The target is DNA polymerase III subunit chi from Alphaproteobacteria.

Target sequence: MTDVRFYHLTRTRLEDALPVMLGRTLERGGRAVVRLATPARLKALDEWLWTFDDAAFIPHGSEGGQHAADQPVWLTLGEDNPAGAGFLFVGEGAELAGFEAFEVCAVLFDGRVEEAVARARSQWAAVKAAAEAKEPASEAPHALSYWQQNDRGGWVQAQ

Starting minibinder sequence: MDFEEVMRRAKRVVKPLIRGKPIDPEALEELYEDIKELSKEDEEARELFEEFEKLYKEWLPVASGNVSEELRKILYEIARFLMRLYMKIKKAQ

Nothing here was measured: all structures and outcomes are computed predictions.

Binder K15 forms a salt bridge with target E47 and rests on W50, while binder R84 lies against target E27. What do K15W and R84E together mean for binding?

Predicted binding falls, so the starting design remains the template, the best design so far. W15 touches target W50 and T51, and E84 touches target L26 and E27. Target E47 loses its bridges to binder positions 15 and 19. That loss, or placing an acid beside E27, may be responsible.

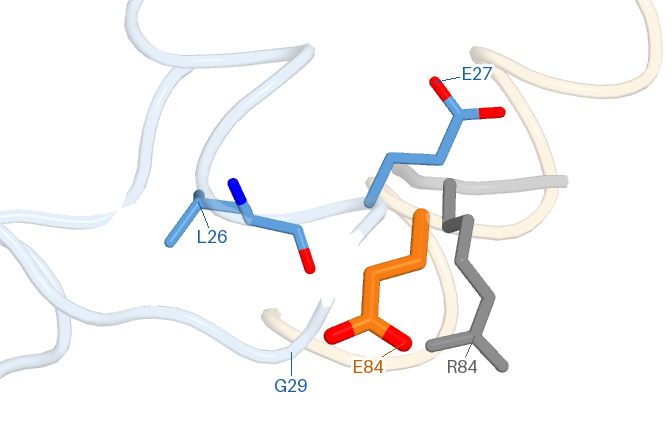
R84E beside target L26, E27 and G29, with the old side chain gray, the new one orange and target residues blue. Each close-up shows one of several predicted models, with close polar atoms joined by dashes; the text counts only contacts that most of the models share.

Does binding go down if K15F alone replaces the lysine contacting target E47 and W50?

Yes, it drops in the prediction. F15 still meets W50, but both bridges to E47 disappear again, suggesting that a ring cannot make up for the charge pairing.

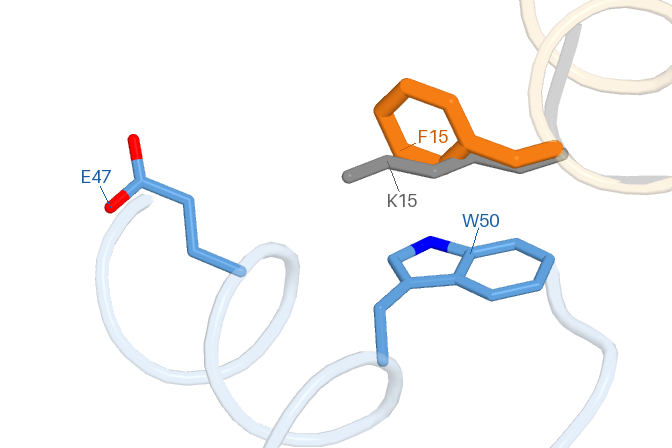
K15F beside target E47 and W50.

Binder K73, on helix 4, touches target D70. Could K73E strengthen binding?

No, it is expected to weaken binding greatly, and the candidate has no reliable placement on the target. Repulsion between E73 and target D70 is a plausible cause.

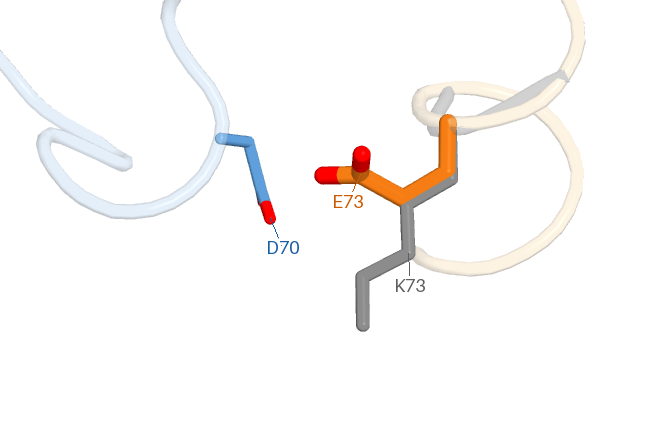
K73E overlaid on the template pose near target D70.

Binder R84 touches target E27, while binder M87 has no steady partner. Do R84K and M87Y improve binding?

Yes, predicted binding improves, and this candidate becomes the template. K84 stays against target E27, while Y87 touches E27 and hydrogen-bonds to target R24. Among other shifts, binder K90 loses its bridge to target D53. The tyrosine's contacts may help, but neither mutation is tested alone.

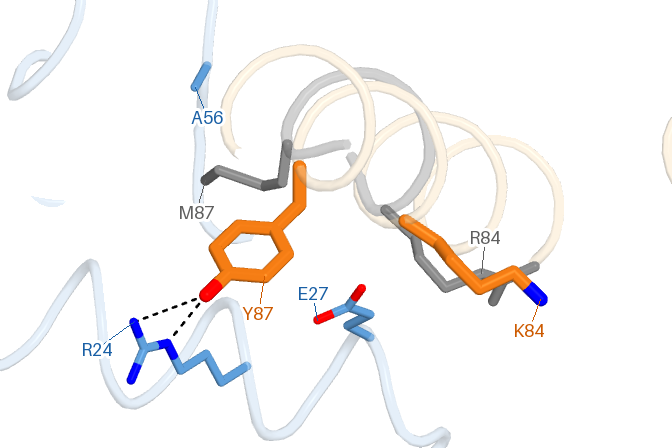
R84K and M87Y beside target R24, E27 and A56.

In this template, binder K15 rests on target W50 and binder K84 on target E27. How do K15W and K84Y affect binding?

Modelled binding is much reduced, with no dependable pose to explain why. Aromatic residues at position 15 have lost before, though K84Y may contribute.

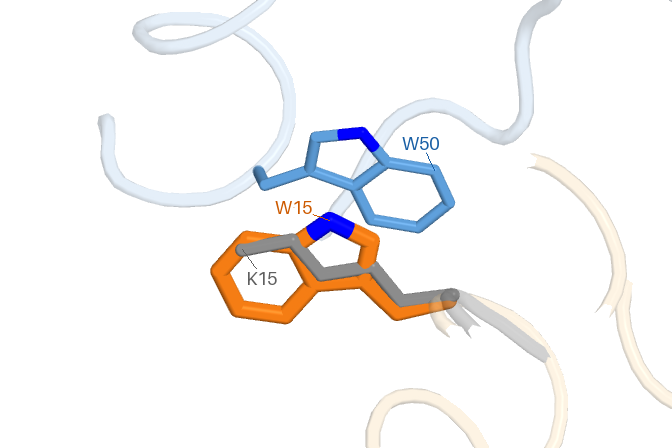
K15W overlaid on the template pose near target W50.

Binder K11 hydrogen-bonds to the backbone of target W50 and A56 and lies against W50 and F57. Binder A79 also touches F57. Does binding fall with K11W and A79Y?

Yes, it falls steeply in the prediction, and no convincing complex forms. Two bulky rings may crowd target F57, and tryptophan is unlikely to reproduce the lysine's hydrogen bonds.

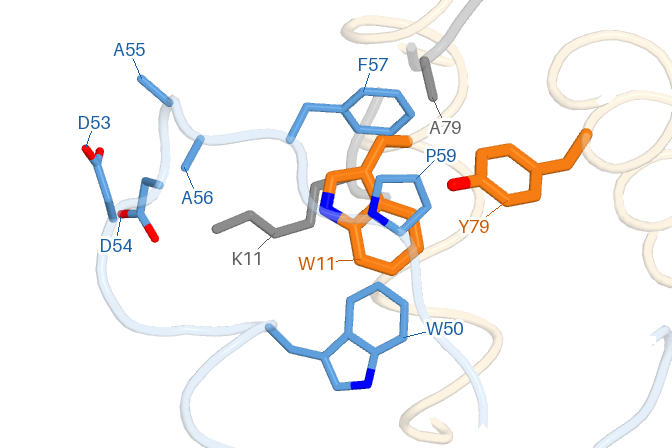
K11W and A79Y beside target W50, A56 and F57.

Binder K84 meets target E27, and binder Y86 covers target A55 and A56. Could K84N and Y86V boost binding?

No, computed binding is far weaker, and the pose is uncertain. The shorter side chains may fail to reach their partners, but their effects cannot be separated.

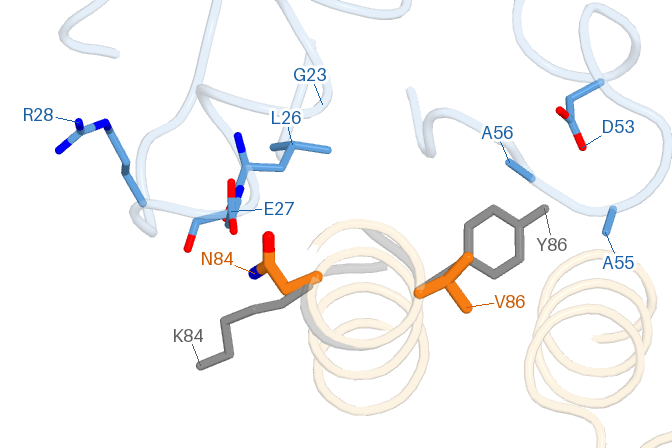
K84N and Y86V overlaid on the template pose near target E27, A55 and A56.

Binder R8 and Y86 both touch target A55, with Y86 also reaching A56. Do R8F and Y86D improve binding?

No, they make predicted binding much worse, leaving no trustworthy pose. D86 would bring an acid toward the target loop carrying D53 and D54, just as R8F removes a positive charge, so charge mismatch may contribute.

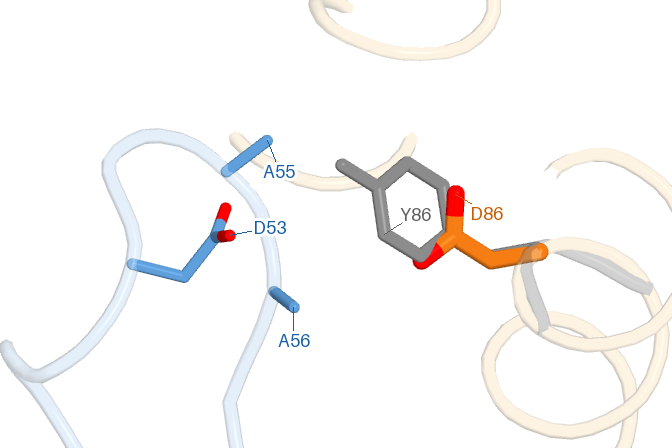
Y86D overlaid on the template pose near target D53, A55 and A56.

What follows from K11A alone, which trims the binder lysine that bonds to the backbone of target W50 and A56?

Predicted binding is greatly reduced. A11 keeps only the contact with target F57, and binder R8 and R80 also lose contacts. This single mutation shows that K11 matters, probably because its long chain lies along the aromatic rings while its amine reaches backbone oxygens.

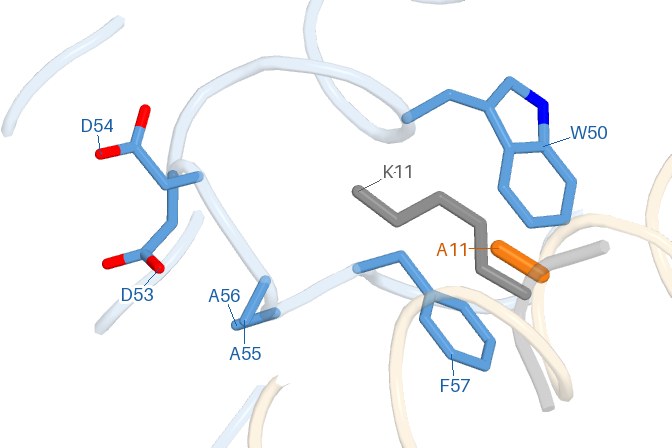
K11A beside target W50, A56 and F57.

Binder A10 sits against target F57, while binder R72 hydrogen-bonds to target H67 and bridges to D70. Does binding decline with A10E and R72P?

Yes, modelled binding declines sharply, and the binder cannot be placed with confidence. Glutamate may be a poor neighbour for F57, while proline removes the arginine's polar contacts and could distort helix 4.

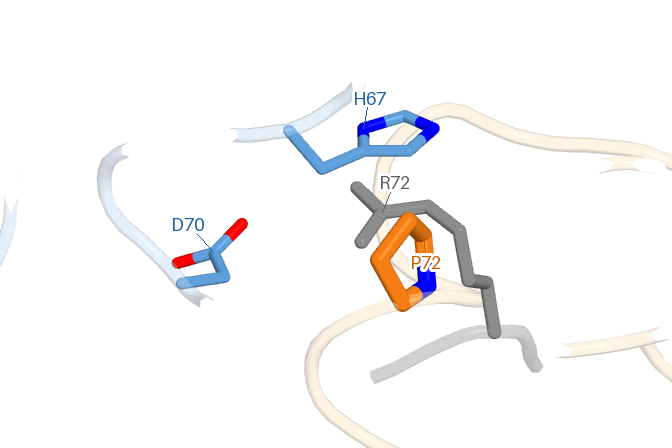
R72P beside target H67 and D70.

Binder M7 lies across target A55 and F57, and binder K84 touches target E27. Could M7Y and K84D tighten binding?

No, much weaker binding is expected, with no credible pose. The tyrosine may fit poorly against the target loop, or the aspartate may repel E27.

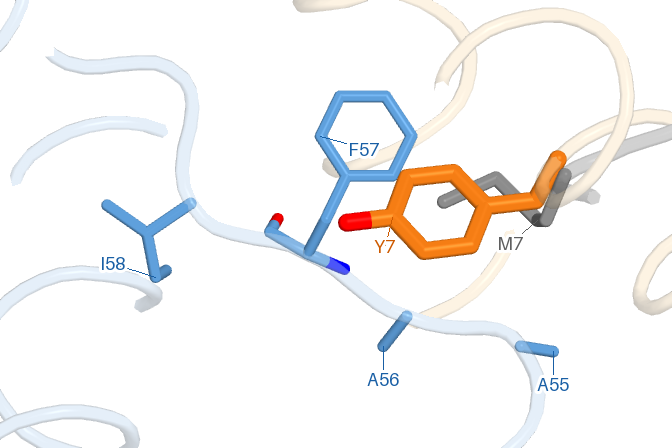
M7Y overlaid on the template pose near target A55 and F57.

Binder E4, early in helix 1, touches target A55. Does E4K improve binding?

Yes, predicted binding improves, and E4K joins the template. K4 keeps the A55 contact and adds a salt bridge to target D54, while binder K90 regains target D53. A positive charge probably suits this acidic loop better than a negative one.

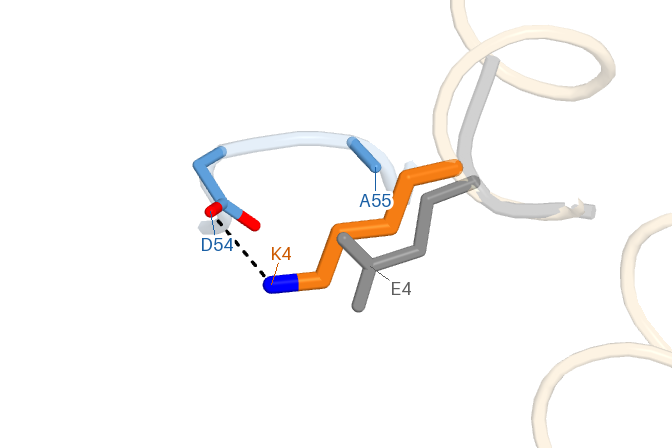
E4K beside target D54 and A55.

Binder R80 hydrogen-bonds to the backbone of target L26 and G30 but sits near the like charge of target R31. What does R80Y do to binding?

It reduces computed binding. The binder adopts a different pose, with Y80 touching target H67 and hydrogen-bonding to D70. The rigid ring may not fit where the arginine lay.

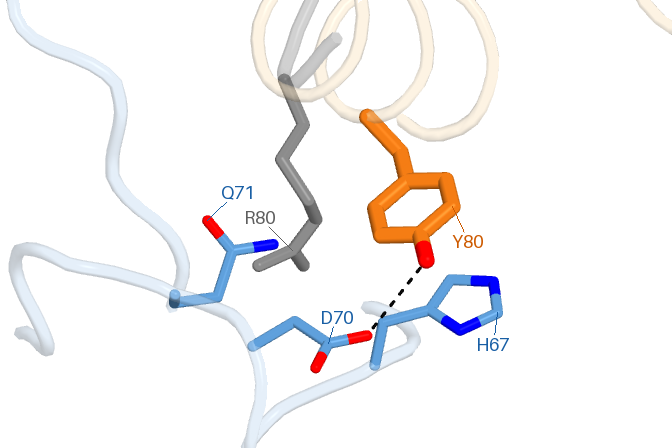
R80Y near target H67, D70 and Q71, with the template overlaid on the candidate's pose.

Binder R80 still bonds to the target backbone in the template, while binder Y87 now only grazes target F52 and A56. Does binding go down with R80Y and Y87M?

Yes, it goes down in the prediction. The pose again changes, with Y80 at target H67 and D70, and M87 finds no lasting contact. Restoring this methionine does not rescue the tyrosine.

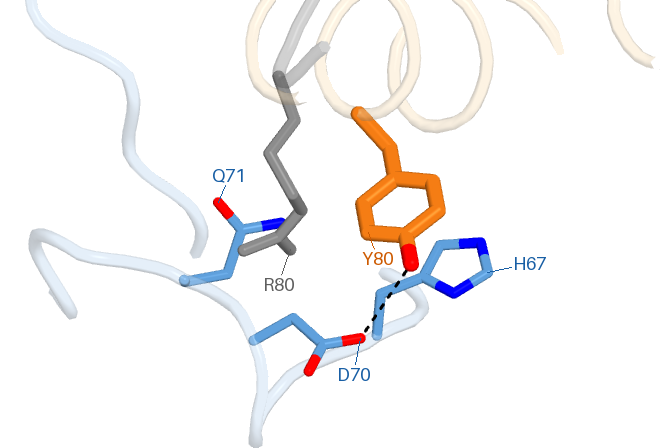
R80Y beside target H67, D70 and Q71, with the template laid onto this candidate's pose.

Could R80M and Y87M boost binding, replacing that same backbone-bonded arginine and lightly engaged tyrosine?

Yes, they are predicted to boost it, and the candidate becomes the template. M80 nestles against target L26 and P72, while M87 just brushes target G23. Only position 80 differs from the previous candidate, so methionine is favored over tyrosine there. Its flexible, nonpolar chain likely fits this patch while avoiding repulsion from target R31.

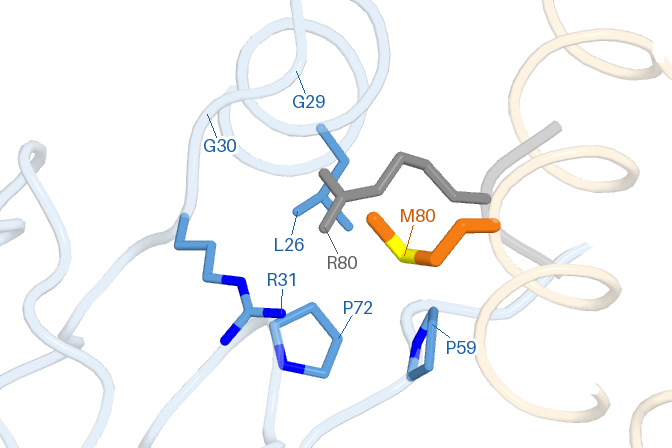
R80M beside target L26, R31 and P72.

This candidate is the best overall, with predicted binding far better than at the start and a confidently modelled interface. It carries E4K, R80M and R84K, with position 87 back to methionine.

Final sequence: MDFKEVMRRAKRVVKPLIRGKPIDPEALEELYEDIKELSKEDEEARELFEEFEKLYKEWLPVASGNVSEELRKILYEIAMFLMKLYMKIKKAQ

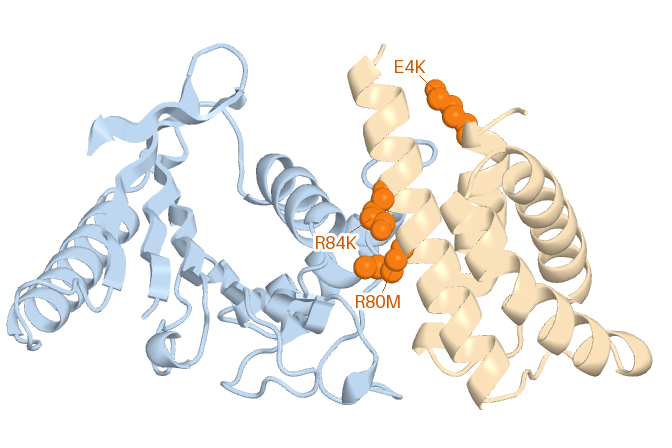
The final complex, with the target pale blue, the binder pale orange and side chains that differ from the start as orange spheres.

The predictions favor a binder whose helices 1 and 4 surround target F57 with M7, small alanines at 10 and 79, and a lysine at 11 that also reaches the target backbone. Nonpolar contacts extend this core: binder I18 on target W50 and P59, binder M80 and M83 on target L26, and binder Y86 on target A56.

Around it, they favor positive side chains facing the target's acids: K4 and R8 at D54, K15 and R19 at E47, R72 at D70, K90 at D53, and K84 and K91 at E27. They disfavor alanine at 11, glutamate at 73, aromatic rings at 15 and tyrosine at 80. Bulky rings around target F57, proline at 72 and shorter residues at 84 or 86 also look risky, though that evidence comes only from paired mutations.